Scientist: The target is a glycoside hydrolase family 104 protein from Pseudomonadota: MIEKLRAALADTNVRAFLHVIRAGEGTADDDGYRRQFGGELFTDFSRHPNRAITKTLGDKQLTSTAAGAYQFLGRTWSECQAALNLPDFSPASQDLAAVFLIARRKGLRACHSRPS

The starting binder is this nanobody, with residues numbered sequentially along each chain: QVQLVESGGGLVQPGGSLRLSCAASGFDIDLYTMGWFRQDPGKEREFVAALRSLGDGGAYADSVKGRFTISRDNAKNTLYLQMNNPKPEDTAVYYCARRRPNSNGFLLGDFGYWGQGTQVTVSS

Structure prediction before any mutation:
Amino acid sequence: MIEKLRAALADTNVRAFLHVIRAGEGTADDDGYRRQFGGELFTDFSRHPNRAITKTLGDKQLTSTAAGAYQFLGRTWSECQAALNLPDFSPASQDLAAVFLIARRKGLRACHSRPS
Amino acid sequence: QVQLVESGGGLVQPGGSLRLSCAASGFDIDLYTMGWFRQDPGKEREFVAALRSLGDGGAYADSVKGRFTISRDNAKNTLYLQMNNPKPEDTAVYYCARRRPNSNGFLLGDFGYWGQGTQVTVSS
Repeated sequence: MIEKLRAALADTNVRAFLHVIRAGEGTADDDGYRRQFGGELFTDFSRHPNRAITKTLGDKQLTSTAAGAYQFLGRTWSECQAALNLPDFSPASQDLAAVFLIARRKGLRACHSRPS
Repeated sequence: QVQLVESGGGLVQPGGSLRLSCAASGFDIDLYTMGWFRQDPGKEREFVAALRSLGDGGAYADSVKGRFTISRDNAKNTLYLQMNNPKPEDTAVYYCARRRPNSNGFLLGDFGYWGQGTQVTVSS
């Protein structure tokens, strides 16, 4: 499974697709792999920061653990890490997780439900 | 041409339910962060909920968390807002929006494409 995802990442069209997603998340810049919800950067690629950050939006509050180039929620990252046996939260691991989620989403869309 | 068309608004009783739809055209809804905002007369539009491209859960304003659910159907290219247990203060015009490229916030100015809105009225 992971080797097919690594091969997919060598495809120029896949890389372009990921860049579109990064642009849509505001993480297409050089610091995008280190970006947390709210814009603050983390420095340790050994793990997802899993930091709940609260932003005030006028008189409302919003809390998120989103981090990285694809703004993975802490629980979403844990799922991908377990499924792919990812060793860290490096840019390479983030890209693999992103392609994994895209491939899984396409399978769900094709079937309208998960295969049993 | 990017288009967003909301529907499903109307009158709902407190404690009932209503589902809003936002049909998108000109782009793939699953490549962008999408949001719902709402507006009372004379006030600024306020954030309700958002759904990220690769996110598996929505982000919600505290005032609607636990009652509203944002979702999408990629095959229909349509965004939804399920409104459960609405309250009179949820009465507003609801707008579907797409976040601007290279923006990562949920402020009004972070969203660059908007639908025309759908009225939701929760009876008092």

Colleague: Every structure and every effect on binding here is computed, not measured.

Scientist: Any binding penalty from L107F, in the binder's CDR3?

Colleague: Yes, a predicted penalty. Leu107 rests against target Leu57, and the phenylalanine candidate has no reliably placed complex to show what goes amiss. The starting design remains the running best.

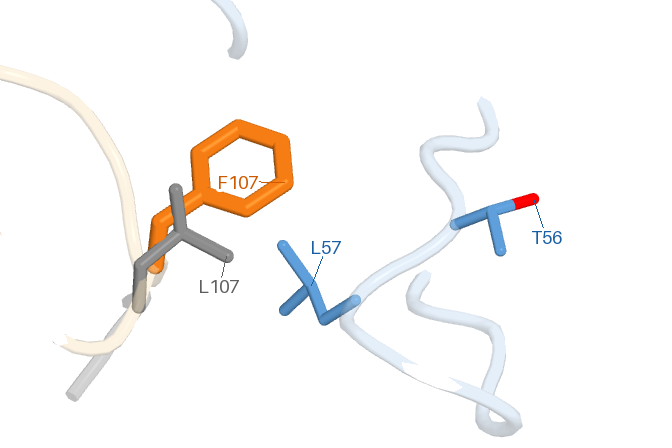
L107F beside target Thr56 and Leu57, with the old side chain gray, the new one orange and target residues blue. Throughout, dashed lines are the polar contacts of just the one model drawn; the text follows the consensus of the predictions, so the two can differ.

Scientist: Does the binder bind the target better with D30E+N102W+F106W?

Colleague: No, it is predicted to bind worse. In CDR1, Asp30 forms salt bridges with target Arg105 and Arg109. In CDR3, Asn102 shares a backbone hydrogen bond with target Ala23, and Phe106 sits on target Phe37, Leu57 and Leu62. The new pose is uncertain, and no single mutation can be blamed.

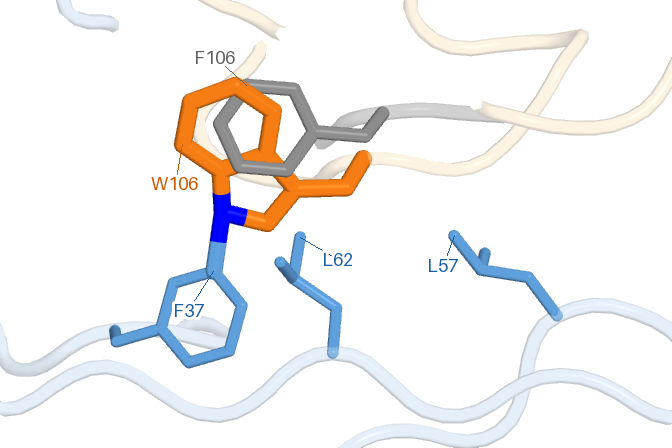
F106W with target Phe37, Leu57 and Leu62.

Scientist: Should I prioritize L54I+F106W when choosing which binders to make?

Colleague: No, deprioritize it; predicted binding falls. Leu54 in CDR2 nestles among target Ile21, Tyr70 and Ala98, so this candidate alters two hydrophobic contacts, and it finds no dependable pose. Tryptophan may be too bulky at binder position 106, but neither candidate carrying it isolates that.

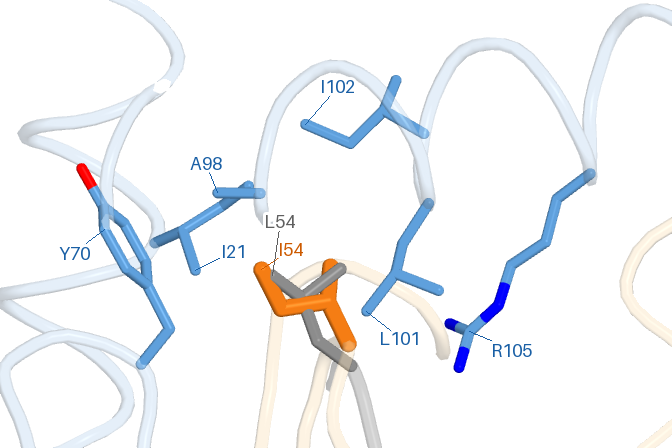
L54I among target Ile21, Tyr70, Ala98 and Ile102.

Scientist: Is there a penalty from T33S, in CDR1?

Colleague: Yes, computed binding is weaker. Thr33 hydrogen-bonds to target Glu25. Serine keeps the hydroxyl, yet the binder's placement becomes uncertain, so threonine's branched shape may matter.

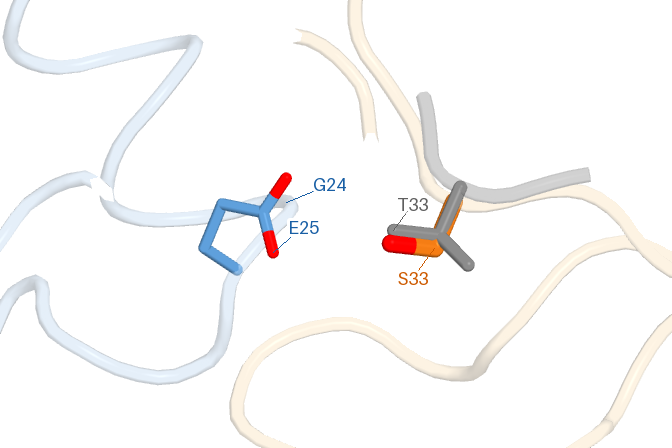
T33S next to target Gly24 and Glu25.

Scientist: Does binding improve with D30F+T33I+R52G?

Colleague: No, it is modelled as worse, with no trustworthy pose. Arg52 in CDR2 forms a salt bridge with target Glu25. These mutations remove that charge, the Thr33 hydroxyl and the Asp30 charge together, plausibly giving up too much at once.

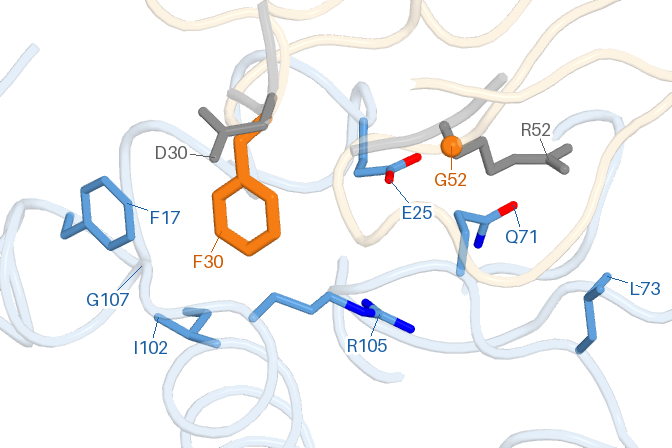
D30F and R52G with target Phe17, Glu25, Gln71 and Arg105.

Scientist: Should I prioritize R52Y+F106Y?

Colleague: No particular reason; predicted binding is about the same. Tyr52 gives up the salt bridge but lies against target Glu25, Ala66, Gln71 and Leu73 and hydrogen-bonds to Ser64. Binder Tyr106 keeps target Phe37 and Leu62 but loses Leu57. Gains and losses may cancel, and neither mutation is kept.

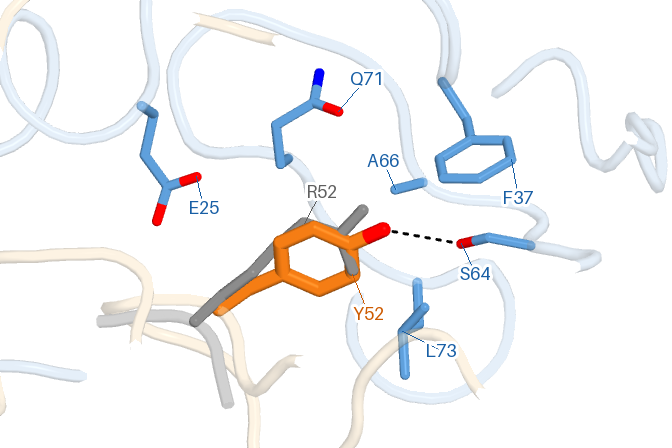
R52Y with target Glu25, Ser64, Ala66, Gln71 and Leu73.

Scientist: Any binding penalty from D30R+S103D?

Colleague: Yes, a large predicted one. Arg30 puts a positive charge where the binder faces target Arg105 and Arg109. Asp103 puts a negative one where CDR3 grazes target Gly24, Glu25 and Gly26. Repulsion at either site is plausible, though the complex is too uncertain to confirm it.

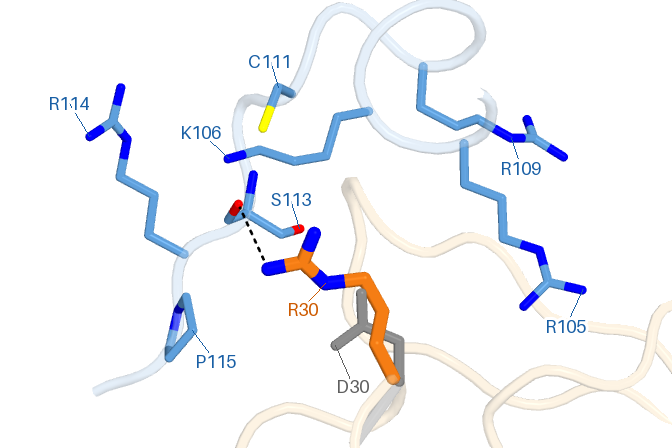
D30R near target Arg105, Lys106 and Arg109.

Scientist: Does the binder do better with L31N, in CDR1?

Colleague: No, expected binding is about the same. Leu31 touches target Phe17, Val20 and Ile21, whereas asparagine reaches only Val20. That hydrophobic contact appears to contribute little. The running best keeps leucine.

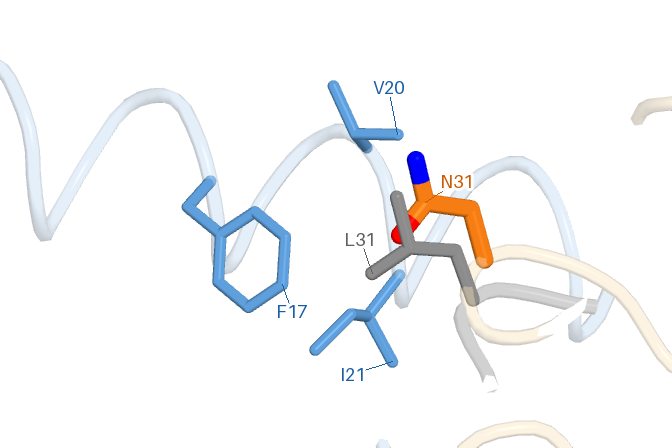
L31N against target Phe17, Val20 and Ile21.

Scientist: Does A59S+L107Y deserve priority?

Colleague: Not particularly; computed binding is essentially unchanged. Ser59 in CDR2 loses most of alanine's contact with target Leu62, while binder Tyr107 still leans on target Leu57. The contacts don't explain why tyrosine is tolerated here when phenylalanine alone is not. Neither mutation carries forward.

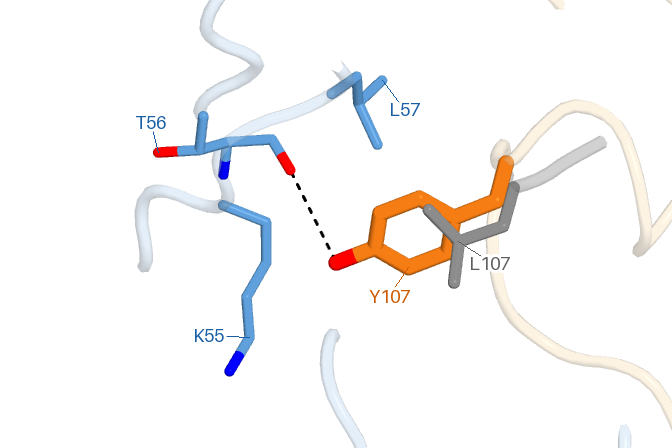
L107Y beside target Lys55, Thr56 and Leu57.

Scientist: Does R99Y, in CDR3, cost any binding?

Colleague: Yes, the prediction is worse. Arg99 forms a salt bridge with target Glu25, which neutral tyrosine cannot replace. That loss or the ring's shape could be responsible, but no clear pose emerges.

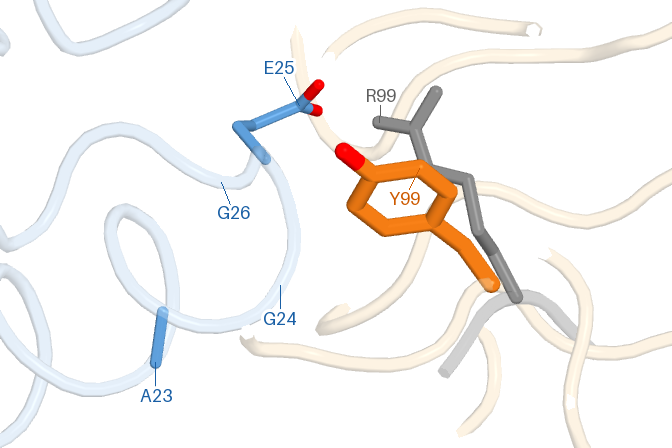
R99Y with target Ala23, Gly24, Glu25 and Gly26.

Scientist: Is binding better with D30Q+R52I+N102M?

Colleague: No, it is predicted to be far worse, and the new contacts are uncertain. The binder loses the charges by which Asp30 pairs with the target arginines and Arg52 with target Glu25. Binder Asn102 bonds through its backbone, so methionine's part is harder to judge.

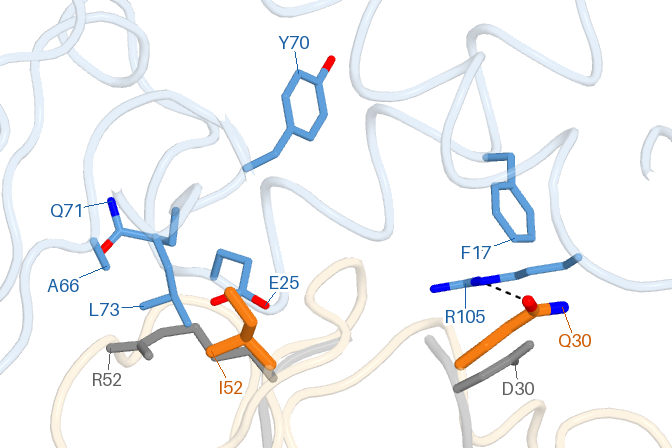
R52I and D30Q with target Glu25, Ala66, Gln71 and Arg105.

Scientist: Should I put T33K high on my list?

Colleague: No, deprioritize it; predicted binding falls sharply. Lysine could in principle replace threonine's hydrogen bond to target Glu25 with a salt bridge, but no convincing complex forms. The long side chain may fit poorly. The running best is still the starting design.

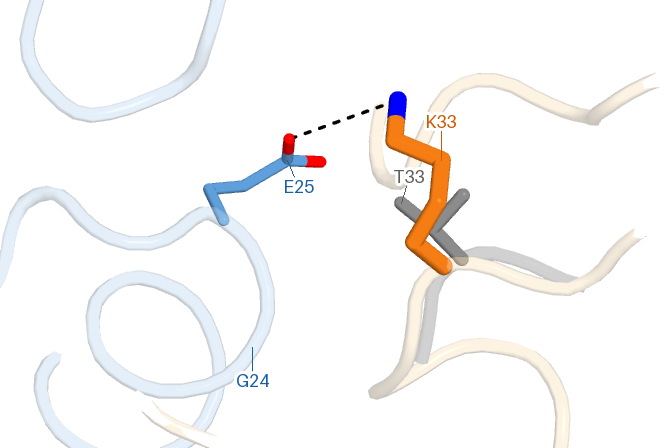
T33K next to target Gly24 and Glu25.

Scientist: Any binding penalty from N104Y+L107G, both in CDR3?

Colleague: None; it's a predicted bonus. Asn104 hardly reaches the target, whereas Tyr104 lies on target Arg35, Gly38 and Gly39, where the glycines offer exposed backbone suited to a flat ring. Binder Gly107 largely lets go of target Leu57. The ring is a plausible source of the gain, though neither mutation is tested alone. Both enter the running best.

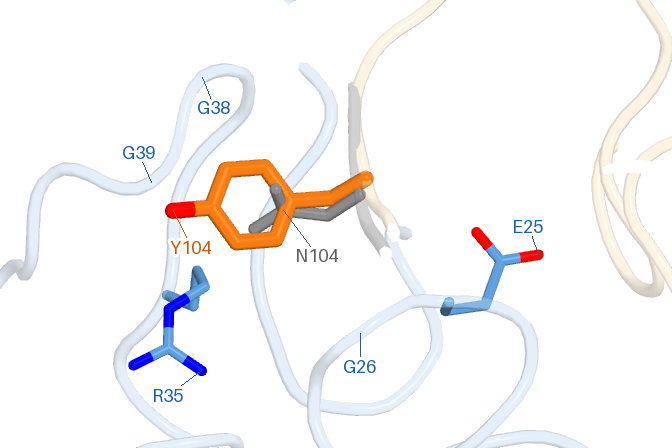
N104Y with target Arg35, Gly38 and Gly39.

Scientist: Does that binder bind better with R52F?

Colleague: Yes, far better in the prediction. Arg52 touches target Glu25 and Gln71. Phenylalanine keeps both contacts, drops the salt bridge and adds target Phe37 and Ala66, suggesting that this site prefers a nonpolar ring to a charge. Binder Ala59 also shifts from target Leu62 to Phe37, and binder Tyr32 meets target Gly24. R52F joins the running best.

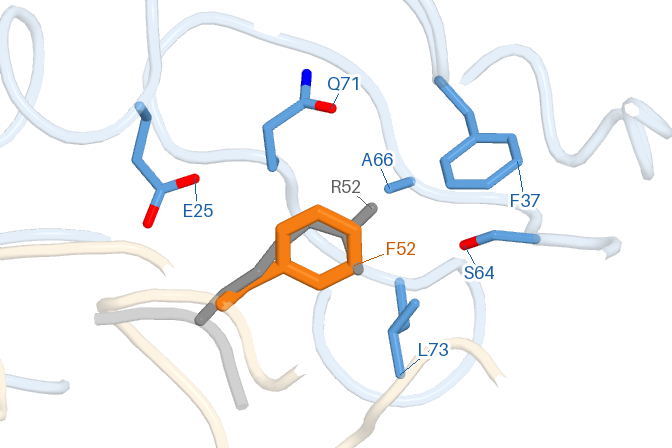
R52F among target Glu25, Phe37, Ala66 and Gln71.

Scientist: Should I prioritize Y32H+T33K, in CDR1?

Colleague: No; modelled binding falls. Lys33 does form a salt bridge with target Glu25, but binder His32 loses tyrosine's contact with target Gly24, and the framework loses contacts with target Lys60 and Gln61. Both Lys33 candidates fare worse, so an opposite charge seems insufficient here.

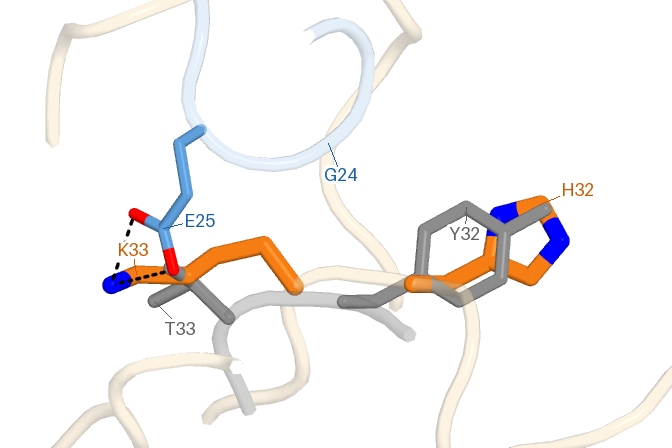
T33K and Y32H beside target Gly24 and Glu25.

Scientist: Is there a penalty from S53L, in CDR2?

Colleague: Yes, a computed penalty. Leucine retains serine's backbone hydrogen bonds to target Glu25 and Arg105 and extends its packing to target Ile21 and Gly24. However, binder Tyr32, Asp62 and Ser63 lose contacts with target Gly24, Gln61 and Lys60, respectively, which may outweigh the local gain. The running best stands.

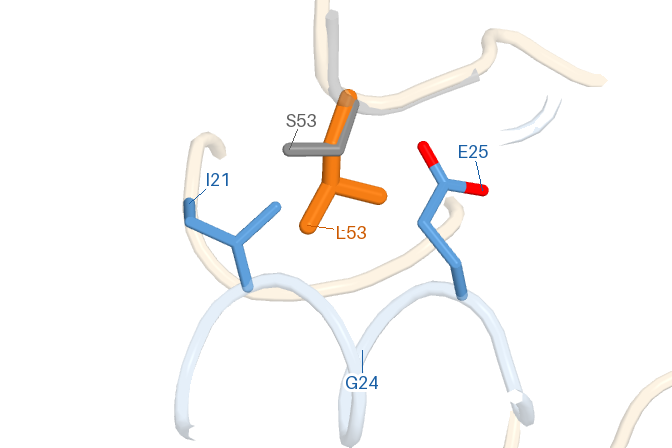
S53L with target Ile21, Gly24 and Glu25.

Scientist: Does the binder bind better with T33V+S53L+G55S?

Colleague: Yes, it is predicted to bind far better. Gly55 in CDR2 only skims the target, while Ser55 hydrogen-bonds to the backbone of target Gln71 and Leu73 and presses against Leu73 and Thr76. Binder Leu53 makes the same contacts as it does alone. Val33 keeps threonine's branched shape but loses the hydrogen bond to target Glu25. Since S53L alone hurts, the gain appears to need one or both companions, with Ser55 offering the clearest new contacts. All three enter the running best.

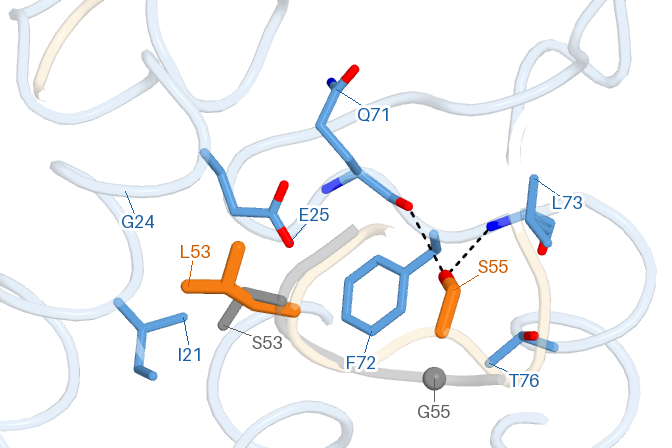
S53L and G55S with target Ile21, Glu25, Gln71, Leu73 and Thr76.

Scientist: Should I prioritize F52M?

Colleague: No, deprioritize it; expected binding drops steeply. Phe52 now contacts target Phe37, Ala66, Gln71 and Leu73, and methionine retains only Leu73. A flexible hydrophobic chain apparently cannot cover the surface that the ring spans, so phenylalanine stays.

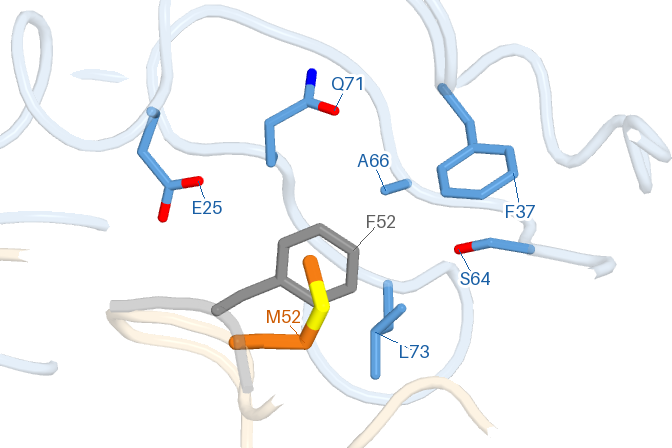
F52M among target Phe37, Ala66, Gln71 and Leu73.

Scientist: Which design is best overall?

Colleague: The one carrying T33V+R52F+S53L+G55S+N104Y+L107G, predicted to bind far better than the start, with a confidently modelled interface: QVQLVESGGGLVQPGGSLRLSCAASGFDIDLYVMGWFRQDPGKEREFVAALFLLSDGGAYADSVKGRFTISRDNAKNTLYLQMNNPKPEDTAVYYCARRRPNSYGFGLGDFGYWGQGTQVTVSS

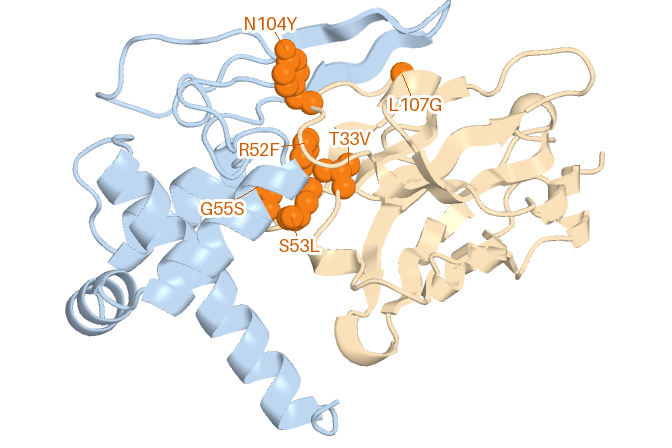
The final complex, with the target pale blue, the binder pale orange and side chains that differ from the start as orange spheres.

Scientist: What does this target want from a binder?

Colleague: The predictions favor close packing by CDR2, supported by backbone hydrogen bonds. The clearest preference is phenylalanine at binder position 52, against target Phe37, Ala66, Gln71 and Leu73. Binder Leu54 fills the hydrophobic site around target Ile21, Tyr70, Ala98 and Ile102. Small, polar Ser55 reaches the target backbone and is favored as a set with Leu53 and Val33.

In CDR3, they favor aromatic rings: Tyr104, introduced with Gly107, on target Arg35, Gly38 and Gly39, and binder Phe106 on target Phe37 and Leu62. Binder Arg99 and Asn102 hold the target backbone at Glu25 and Ala23, while framework Phe47 covers target Leu57 and Leu62.

In the binder, they disfavor lysine or serine at 33, methionine at 52, tyrosine at 99, phenylalanine at 107 and Leu53 on its own. Candidates that replace Asp30 or introduce Trp106 also lose, though always alongside other mutations. A salt bridge to target Glu25 appears less valuable than side chains that fit the surface around it.